# Mutating a nanobody against UPF0102 protein UT39_C0006G0036

The target is UPF0102 protein UT39_C0006G0036 from Candidatus Woesebacteria.

Target sequence: MKKNSSDKGKVGESYASLLLKKNGYKIVNKNFRSRFGEIDIVAEKDGYTYFCEVKTRWGVSFGHPEEAVNKLKLDKIKKTIDYYLQQKSGSYTSARILVIAQIINNGSLAYQKLIIVD

Starting nanobody, numbered sequentially along the chain: QVQLQESGGGLVQAGGSLRLSCAASGRTDDIIPMGWFRQAPGKEREFVATIIWDDDITYYTDSVKGRFTISRDNAKNTVYLQMNSLKPDDTAVYYCAAQELKVGETEYGRGDYYWGQGTQVTVSS

Computed backbone of the complex, before any changes:
């Protein structure tokens, strides 16, 4: 089975990582997976840990990808955050969920937006 | 303020190879994704390949996948396009492009591209 989305997914995560770095975030992990779900990017800034979901649309001329994170997806993200923080043994930090909405058209970035959830 | 200079174009037989270079000069600290576009006579400019600065992730349009390779030399601010197994349909003016990403902005528009002058690639049968 062909997984063309892995190439496009990598491009999307690369643009998202670049946006985060240029806005002062420090990337500390990528593509963290657990039995509860996955986190695209884990980043730190100003004493907070940001658990980032990257939403990318390709070649769209319709609405932007600022879709709300539904409750089921949010619950899975929260469980994965708990699992990640458990592995940080003894650490206590303030966690936030961050959504990076972006559009890539013809291989080029056409739109990006950072959305803090909660 | 950013200048892009392409080189390496020319005439080549079908099945041959060419290597394009694009050197960036001027204020380059805000320009990170670089790539190649091409425009054949009577057609719109189309995307060919891109390389993203921080992690060297590349992406290619389907018609060149497996034949073209984009790479970069950060010390020289130069991006290369190695074109193998060239076909007459690859005949076009090839343009280097660089995308400016401004620090502190959360939305970006199409006005942030810098373009080179173009270099002609002609593939004869």
């Amino acid at each position: 089975m062909k997984k063309n989305s892995s190439d496009k997914g990598k491009v999307g995560e690369s643009y998202a990582s670049l946006l985060l770095k240029k806005n002062g975030y420090k990337i500390v992990n990528k593509n963290f997976r657990s039995r509860f779900g996955e986190i695209d990017i884990v980043a730190e800034k100003d004493g907070y840990t940001y658990f980032c979901e990257v939403k990318t649309r390709w070649g769209v001329s319709f609405g932007h990808p600022e879709e709300a994170v539904n409750k089921l997806k949010l619950d899975k993200i929260k469980k994965t955050i708990d699992y990640y923080l458990q592995q940080k043994s003894g650490s206590y930090t303030s966690a936030r969920i961050l959504v990076i909405a972006q559009i890539i058209n013809n291989g080029s970035l056409a739109y990006q937006k950072l959305i803090i959830v909660d | 303020q950013v200048q892009l200079q392409e080189s390496g174009g020319g005439l080549v037989q079908a099945g041959g190879s060419l290597r394009l270079s694009c050197a960036a000069s001027g204020r380059t600290d805000d320009i990170i994704p670089m790539g190649w576009f091409r425009q054949a006579p009577g057609k719109e400019r189309e995307f060919v390949a891109t390389i993203i600065w921080d992690d060297d992730i590349t992406y290619y349009t389907d018609s060149v996948k497996g034949r073209f390779t984009i790479s970069r030399d950060n010390a020289k601010n130069t991006v290369y396009l190695q074109m193998n197994s060239l076909k007459p349909d690859d005949t076009a003016v090839y343009y280097c492009a660089a995308q400016e990403l401004k620090v502190g902005e959360t939305e970006y528009g199409r006005g942030d591209y810098y373009w080179g002058q173009g270099t002609q690639v002609t593939v004869s049968s």

All structures and binding outcomes here come from computation, not measurement.

1. The first variant changes the binder's CDR2: threonine 50 to asparagine, isoleucine 52 to valine, isoleucine 57 to leucine and tyrosine 59 to methionine. Thr50 grazes the target's Tyr15 and Gly107, while the others cover its Lys8, Lys10, Val11, Ser14, Tyr15 and Trp58. The variant ranks worse, so the starting design remains the parent. No reliable pose emerges, perhaps because this patch needs closely fitted side chains.

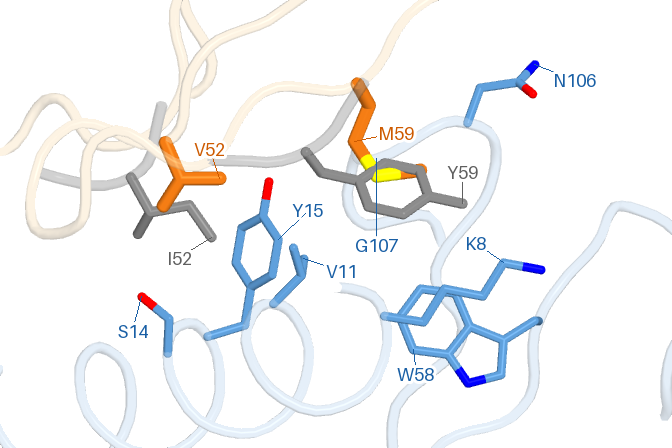
Tyrosine 59 to methionine and isoleucine 52 to valine near the target's Val11, Tyr15 and Trp58, with old side chains gray, new ones orange and target residues blue. Throughout, dashed lines are the polar contacts of just the one model drawn; the text counts only contacts that most of the models share.

2. In CDR3, tyrosine 113 to aspartate replaces a ring that packs against and hydrogen-bonds to the target's Ser108. Predicted affinity holds level, and the parent stays. The aspartate makes no lasting contact, suggesting that the tyrosine's interactions are dispensable.

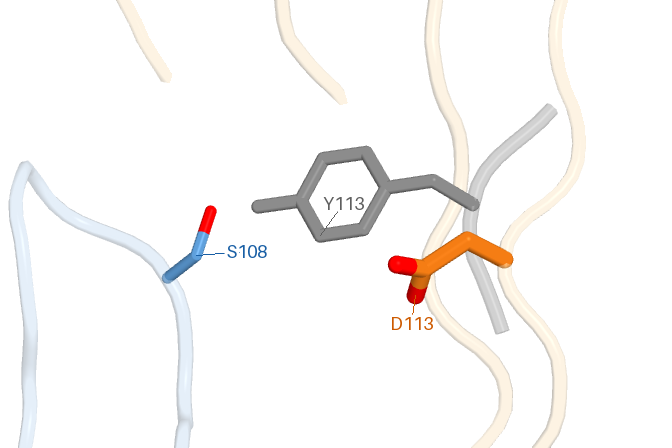
Tyrosine 113 to aspartate beside the target's Ser108.

3. Threonine 50 to serine trims a residue that brushes the target's Tyr15 and Gly107, and tyrosine 113 to glutamine replaces the partner of its Ser108. Computed binding goes down sharply, leaving no dependable pose. Since position 113 tolerates aspartate, suspicion falls on the serine, though it is not tested alone.

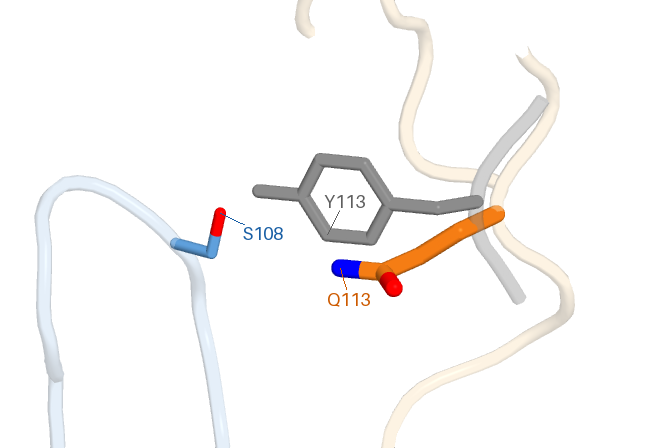
Tyrosine 113 to glutamine next to the target's Ser108.

4. Two CDR3 neighbors change, glutamate 107 to asparagine and tyrosine 108 to isoleucine. The glutamate rests on the target's Tyr111, the tyrosine on its Leu109 and Gln112. The ranking hardly moves, and neither mutation is kept. Asn107 shifts to the target's Lys113 and Ile108 makes only glancing contact, so this stretch seems adaptable.

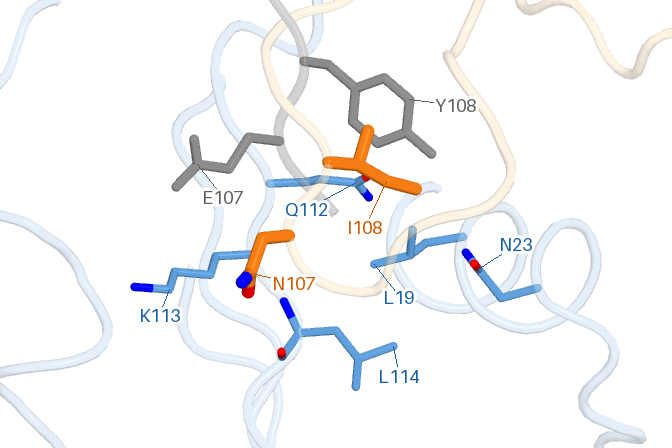
Tyrosine 108 to isoleucine and glutamate 107 to asparagine near the target's Gln112 and Lys113, with the old binder laid onto the new pose.

5. Isoleucine 57 to tryptophan comes with glycine 109 to tyrosine. The isoleucine lies against Lys10, Val11 and Ser14 of a target helix, and the glycine skims the target's Ala110. Predicted affinity falls steeply. The pose is uncertain, and either large ring could be crowding the interface.

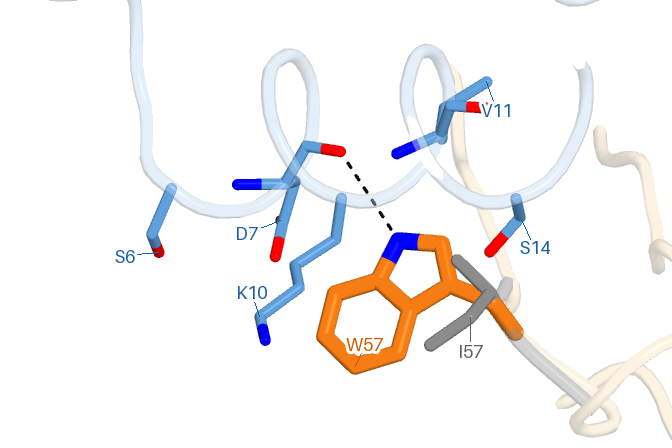
Isoleucine 57 to tryptophan by the target's Lys10, Val11 and Ser14.

6. Aspartate 112 to tyrosine alters a CDR3 residue with no steady hold on the target. This variant ranks better and becomes the parent. The tyrosine makes no steady contact either, but the binder's Tyr59 now reaches the target's Gly107, and the backbone of its Leu101 hydrogen-bonds to the target's Lys22. The benefit may be indirect, through the loop's shape or charge.

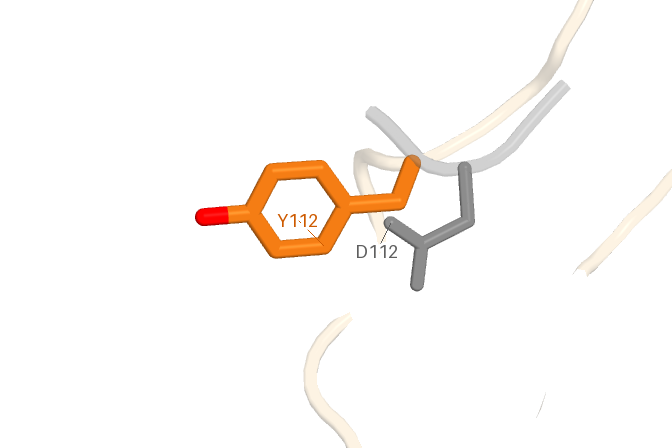
Aspartate 112 to tyrosine, with no target residue close enough to draw.

7. Glycine 109 to glutamine adds a side chain where the binder just brushes the target's Ala110. Computed binding is essentially unchanged, so the glycine stays. The glutamine only grazes the target's Ala110 and Tyr111, and the backbone bond to its Lys22 disappears. There appears to be room here but little to grip.

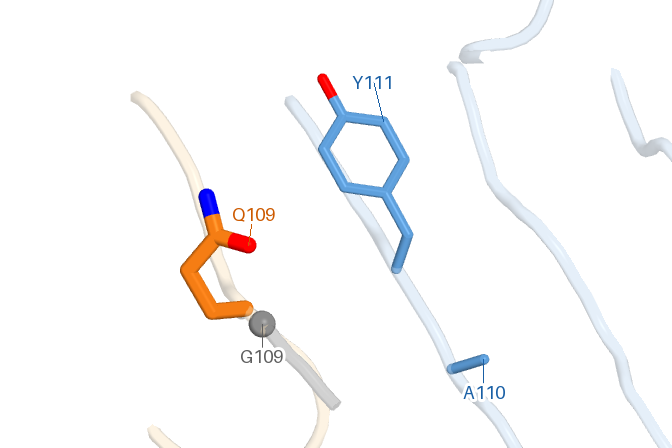
Glycine 109 to glutamine beside the target's Ala110 and Tyr111.

8. Aspartate 29 to tryptophan changes a CDR1 residue without stable target contact, and threonine 58 to asparagine a CDR2 residue that skims the target's Val11. The pair ranks worse. Neither newcomer engages the target. The binder's Asp55 gains a salt bridge to the target's Lys30, but CDR3 loses a backbone bond to its Leu114 and packing on its Lys113, which may outweigh that gain.

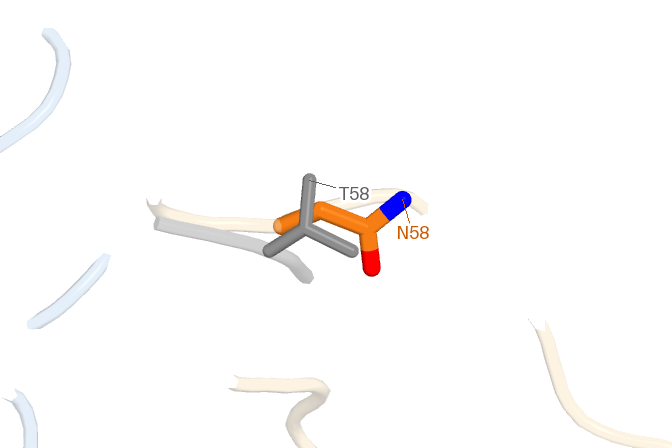
Threonine 58 to asparagine, with no target residue near enough to show.

9. Glutamate 107 to proline replaces a side chain that, in this parent, leans on the target's Lys113. Predicted affinity falls. Proline settles on the target's Tyr111, while backbone bonds to its Lys22 and Leu114 vanish. Proline restricts the backbone and cannot donate a hydrogen bond, which probably suits a loop lying along a target strand poorly.

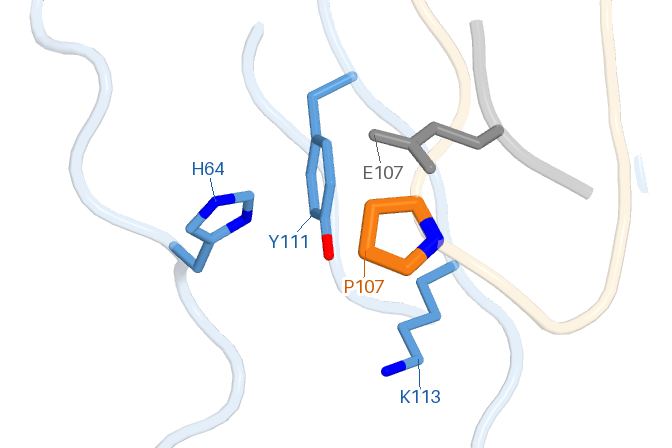
Glutamate 107 to proline near the target's Tyr111 and Lys113, with the old binder laid onto the new pose.

10. Leucine 101 to glutamate puts a charge where CDR3 packs against the target's Leu18, Lys22 and Leu109. Computed binding goes down a long way. Only the packing on Lys22 survives, and the binder's Gln99 loses its bond to the backbone of the target's Leu109. Despite the nearby lysine, this spot seems to need a largely nonpolar side chain.

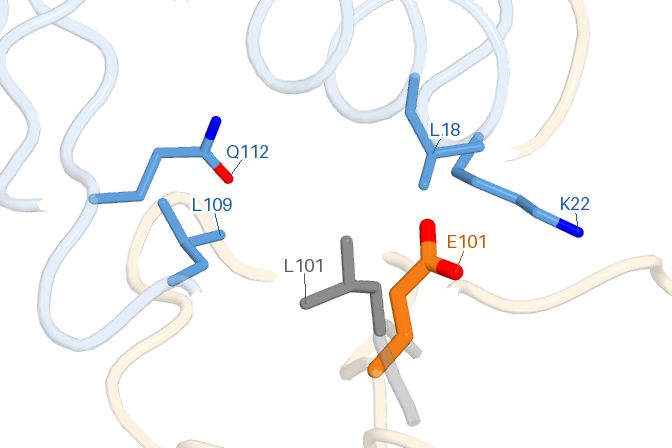
Leucine 101 to glutamate among the target's Leu18, Lys22 and Leu109.

11. In CDR2, aspartate 55 to tyrosine swaps out a hydrogen-bond partner of the target's Ser14. The result ranks far worse and has no trustworthy pose. A small acid plausibly suits these lysine-rich surroundings better than a bulky neutral ring.

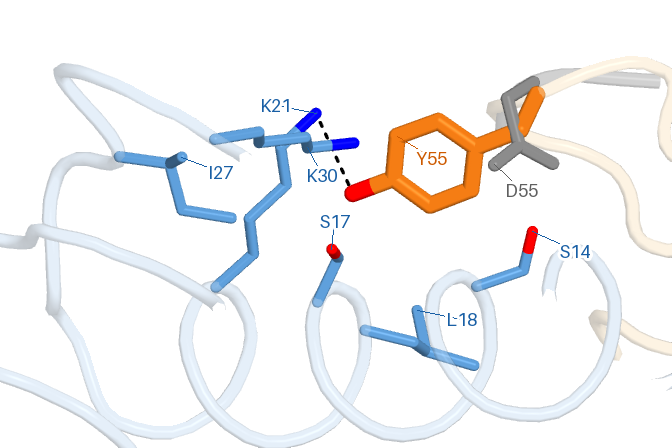
Aspartate 55 to tyrosine near the target's Ser14, Lys21 and Lys30.

12. Isoleucine 57 to serine is paired with tyrosine 108 to proline. The isoleucine covers the target's Lys10, Val11 and Ser14, while the tyrosine packs on its Leu109 and bonds backbone to backbone with its Gln112. Predicted affinity falls. Ser57 trades packing for a hydrogen bond to the target's Ser14, and Pro108 loses the backbone bond. Either loss could be responsible.

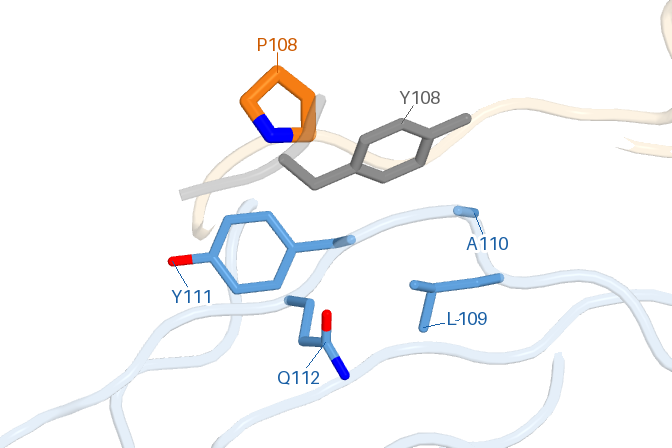
Tyrosine 108 to proline along the target's Leu109 to Gln112.

13. Proline 33 to asparagine changes a CDR1 residue resting on the target's Tyr15 and Leu18, and isoleucine 57 to valine shortens the contact with its Lys10, Val11 and Ser14. Computed binding goes up, and both mutations carry forward. The pose shifts, with Asn33 hydrogen-bonding to the target's Tyr15 and Val57 retaining the isoleucine's partners. The new bond may help, but the two effects cannot be separated.

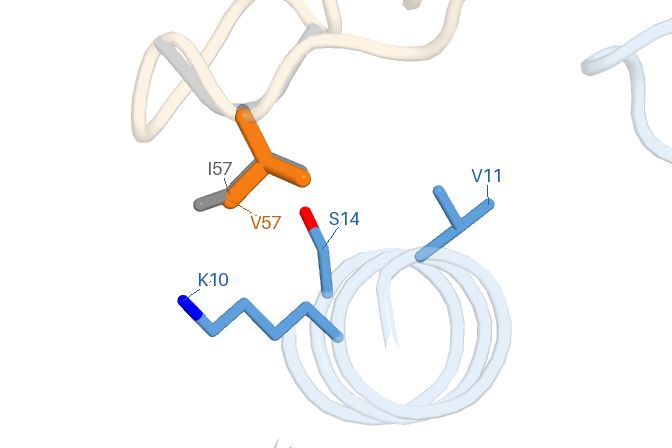
Isoleucine 57 to valine against the target's Lys10, Val11 and Ser14.

14. This variant combines aspartate 30 to leucine, leucine 101 to tyrosine, glutamate 107 to leucine and tyrosine 113 to aspartate. In the parent, Asp30 forms a salt bridge with the target's Lys22, which Leu101 also touches. Glu107 hydrogen-bonds to the target's His64 and packs on its Tyr111, while Tyr113 has no steady partner. Predicted affinity rises, making this the new parent. Tyr101 spreads over the target's Leu19, Lys22 and Asn23, hydrogen-bonding to the last. Leu107 lies along the target's Leu109, Tyr111 and Gln112, with a backbone bond to Gln112. Leu30 and Asp113 make no lasting contact, so the broader packing at 101 and 107 is the likeliest explanation.

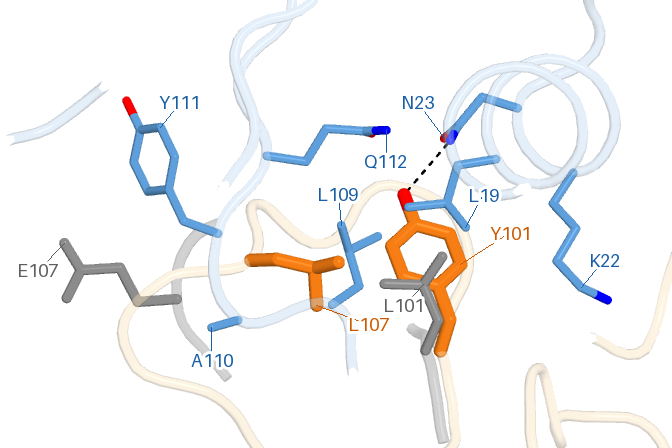
Glutamate 107 to leucine and leucine 101 to tyrosine, with the target's Leu19, Lys22, Asn23 and Leu109 to Gln112.

15. The mutations here are threonine 58 to glutamine, tyrosine 101 to tryptophan, leucine 107 to isoleucine and arginine 110 to tyrosine. Thr58 grazes the target's Val11, Tyr101 and Leu107 sit as just described, and Arg110 packs on and pairs backbones with the target's Ala110. The variant ranks worse. Trp101 keeps only the target's Lys22, Ile107 only its Gln112, and the other two make no steady contact. The thinner CDR3 interface probably accounts for the decline.

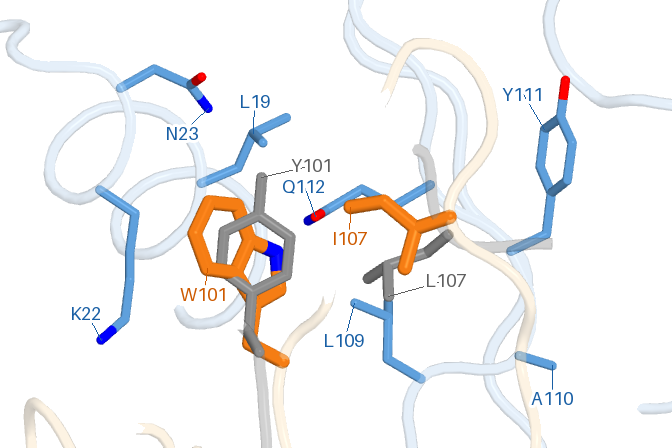
Leucine 107 to isoleucine and tyrosine 101 to tryptophan, with the target's Leu19, Lys22, Asn23 and Leu109 to Gln112.

16. Threonine 50 to glutamine and isoleucine 52 to tyrosine enlarge two CDR2 residues. The threonine now packs on the target's Gly107, and the isoleucine on its Val11, Ser14 and Tyr15. Computed binding goes down heavily, and no convincing pose remains. There may be too little room for the added bulk.

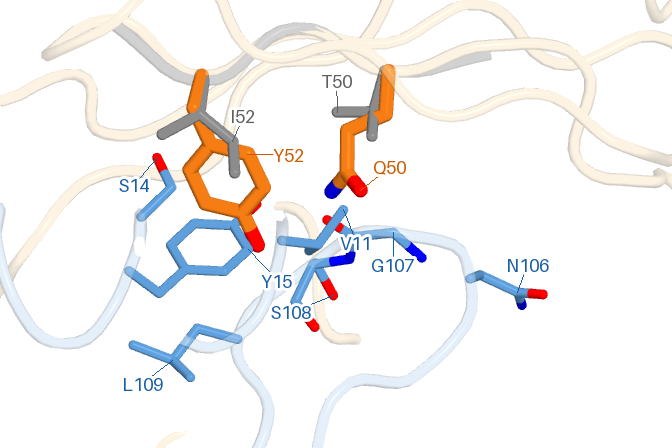
Isoleucine 52 to tyrosine and threonine 50 to glutamine near the target's Val11, Tyr15 and Gly107, with the variant laid onto the earlier design's pose.

17. Tyrosine 59 to leucine replaces the ring against the target's Lys8, Val11 and Trp58, while tyrosine 101 to phenylalanine removes the hydroxyl from the partner of its Asn23. Predicted affinity falls. Leu59 keeps the target's Val11 and Trp58 but exchanges Lys8 for Lys3. Phe101 retains its packing without the hydrogen bond. Both the ring at 59 and the hydroxyl at 101 may matter.

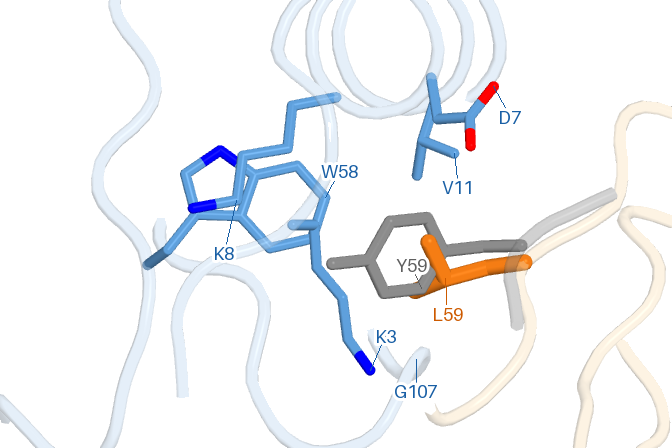
Tyrosine 59 to leucine near the target's Lys8, Val11 and Trp58.

The best design is variant 14, which also carries the mutations of variants 6 and 13. It ranks far better than the start, with a confidently predicted interface in which the binder's Tyr112 now touches the target's Asn106 and Ser108.

Final sequence: QVQLQESGGGLVQAGGSLRLSCAASGRTDLIINMGWFRQAPGKEREFVATIIWDDDVTYYTDSVKGRFTISRDNAKNTVYLQMNSLKPDDTAVYYCAAQEYKVGETLYGRGYDYWGQGTQVTVSS

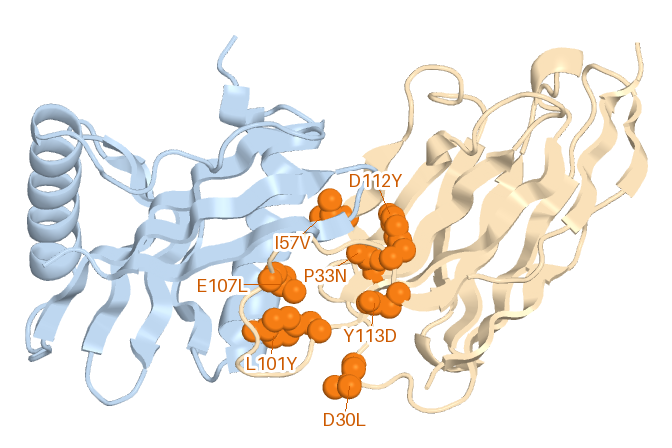
The final complex, with the target pale blue, the binder pale orange and side chains that differ from the start as orange spheres.

The predictions favor a binder that grips both the target's helix from Asp7 to Asn23 and its loop and strand from Asn106 to Gln112. Against the helix, they favor compact hydrophobic residues at binder positions 32, 52 and 57, tyrosine at 59, and a hydrogen-bond partner for the target's Tyr15 at 33. The binder's Asp54, Asp55 and Lys65 supply polar links to the target's Lys21, Ser14 and Asp7, respectively. At 101, tyrosine offers both a ring for packing and a hydroxyl for the target's Asn23.

Against the target's loop and strand, the favored binder keeps Phe37, Phe47, Thr50, Gln99 and Tyr112, with leucine at 107 and a CDR3 backbone free to hydrogen-bond. Position 113 is more forgiving. The predictions argue against an acid at 101, proline at 107 or 108, large rings at 52, 55 or 57, and replacing Thr50, although several of these were tested only alongside other mutations.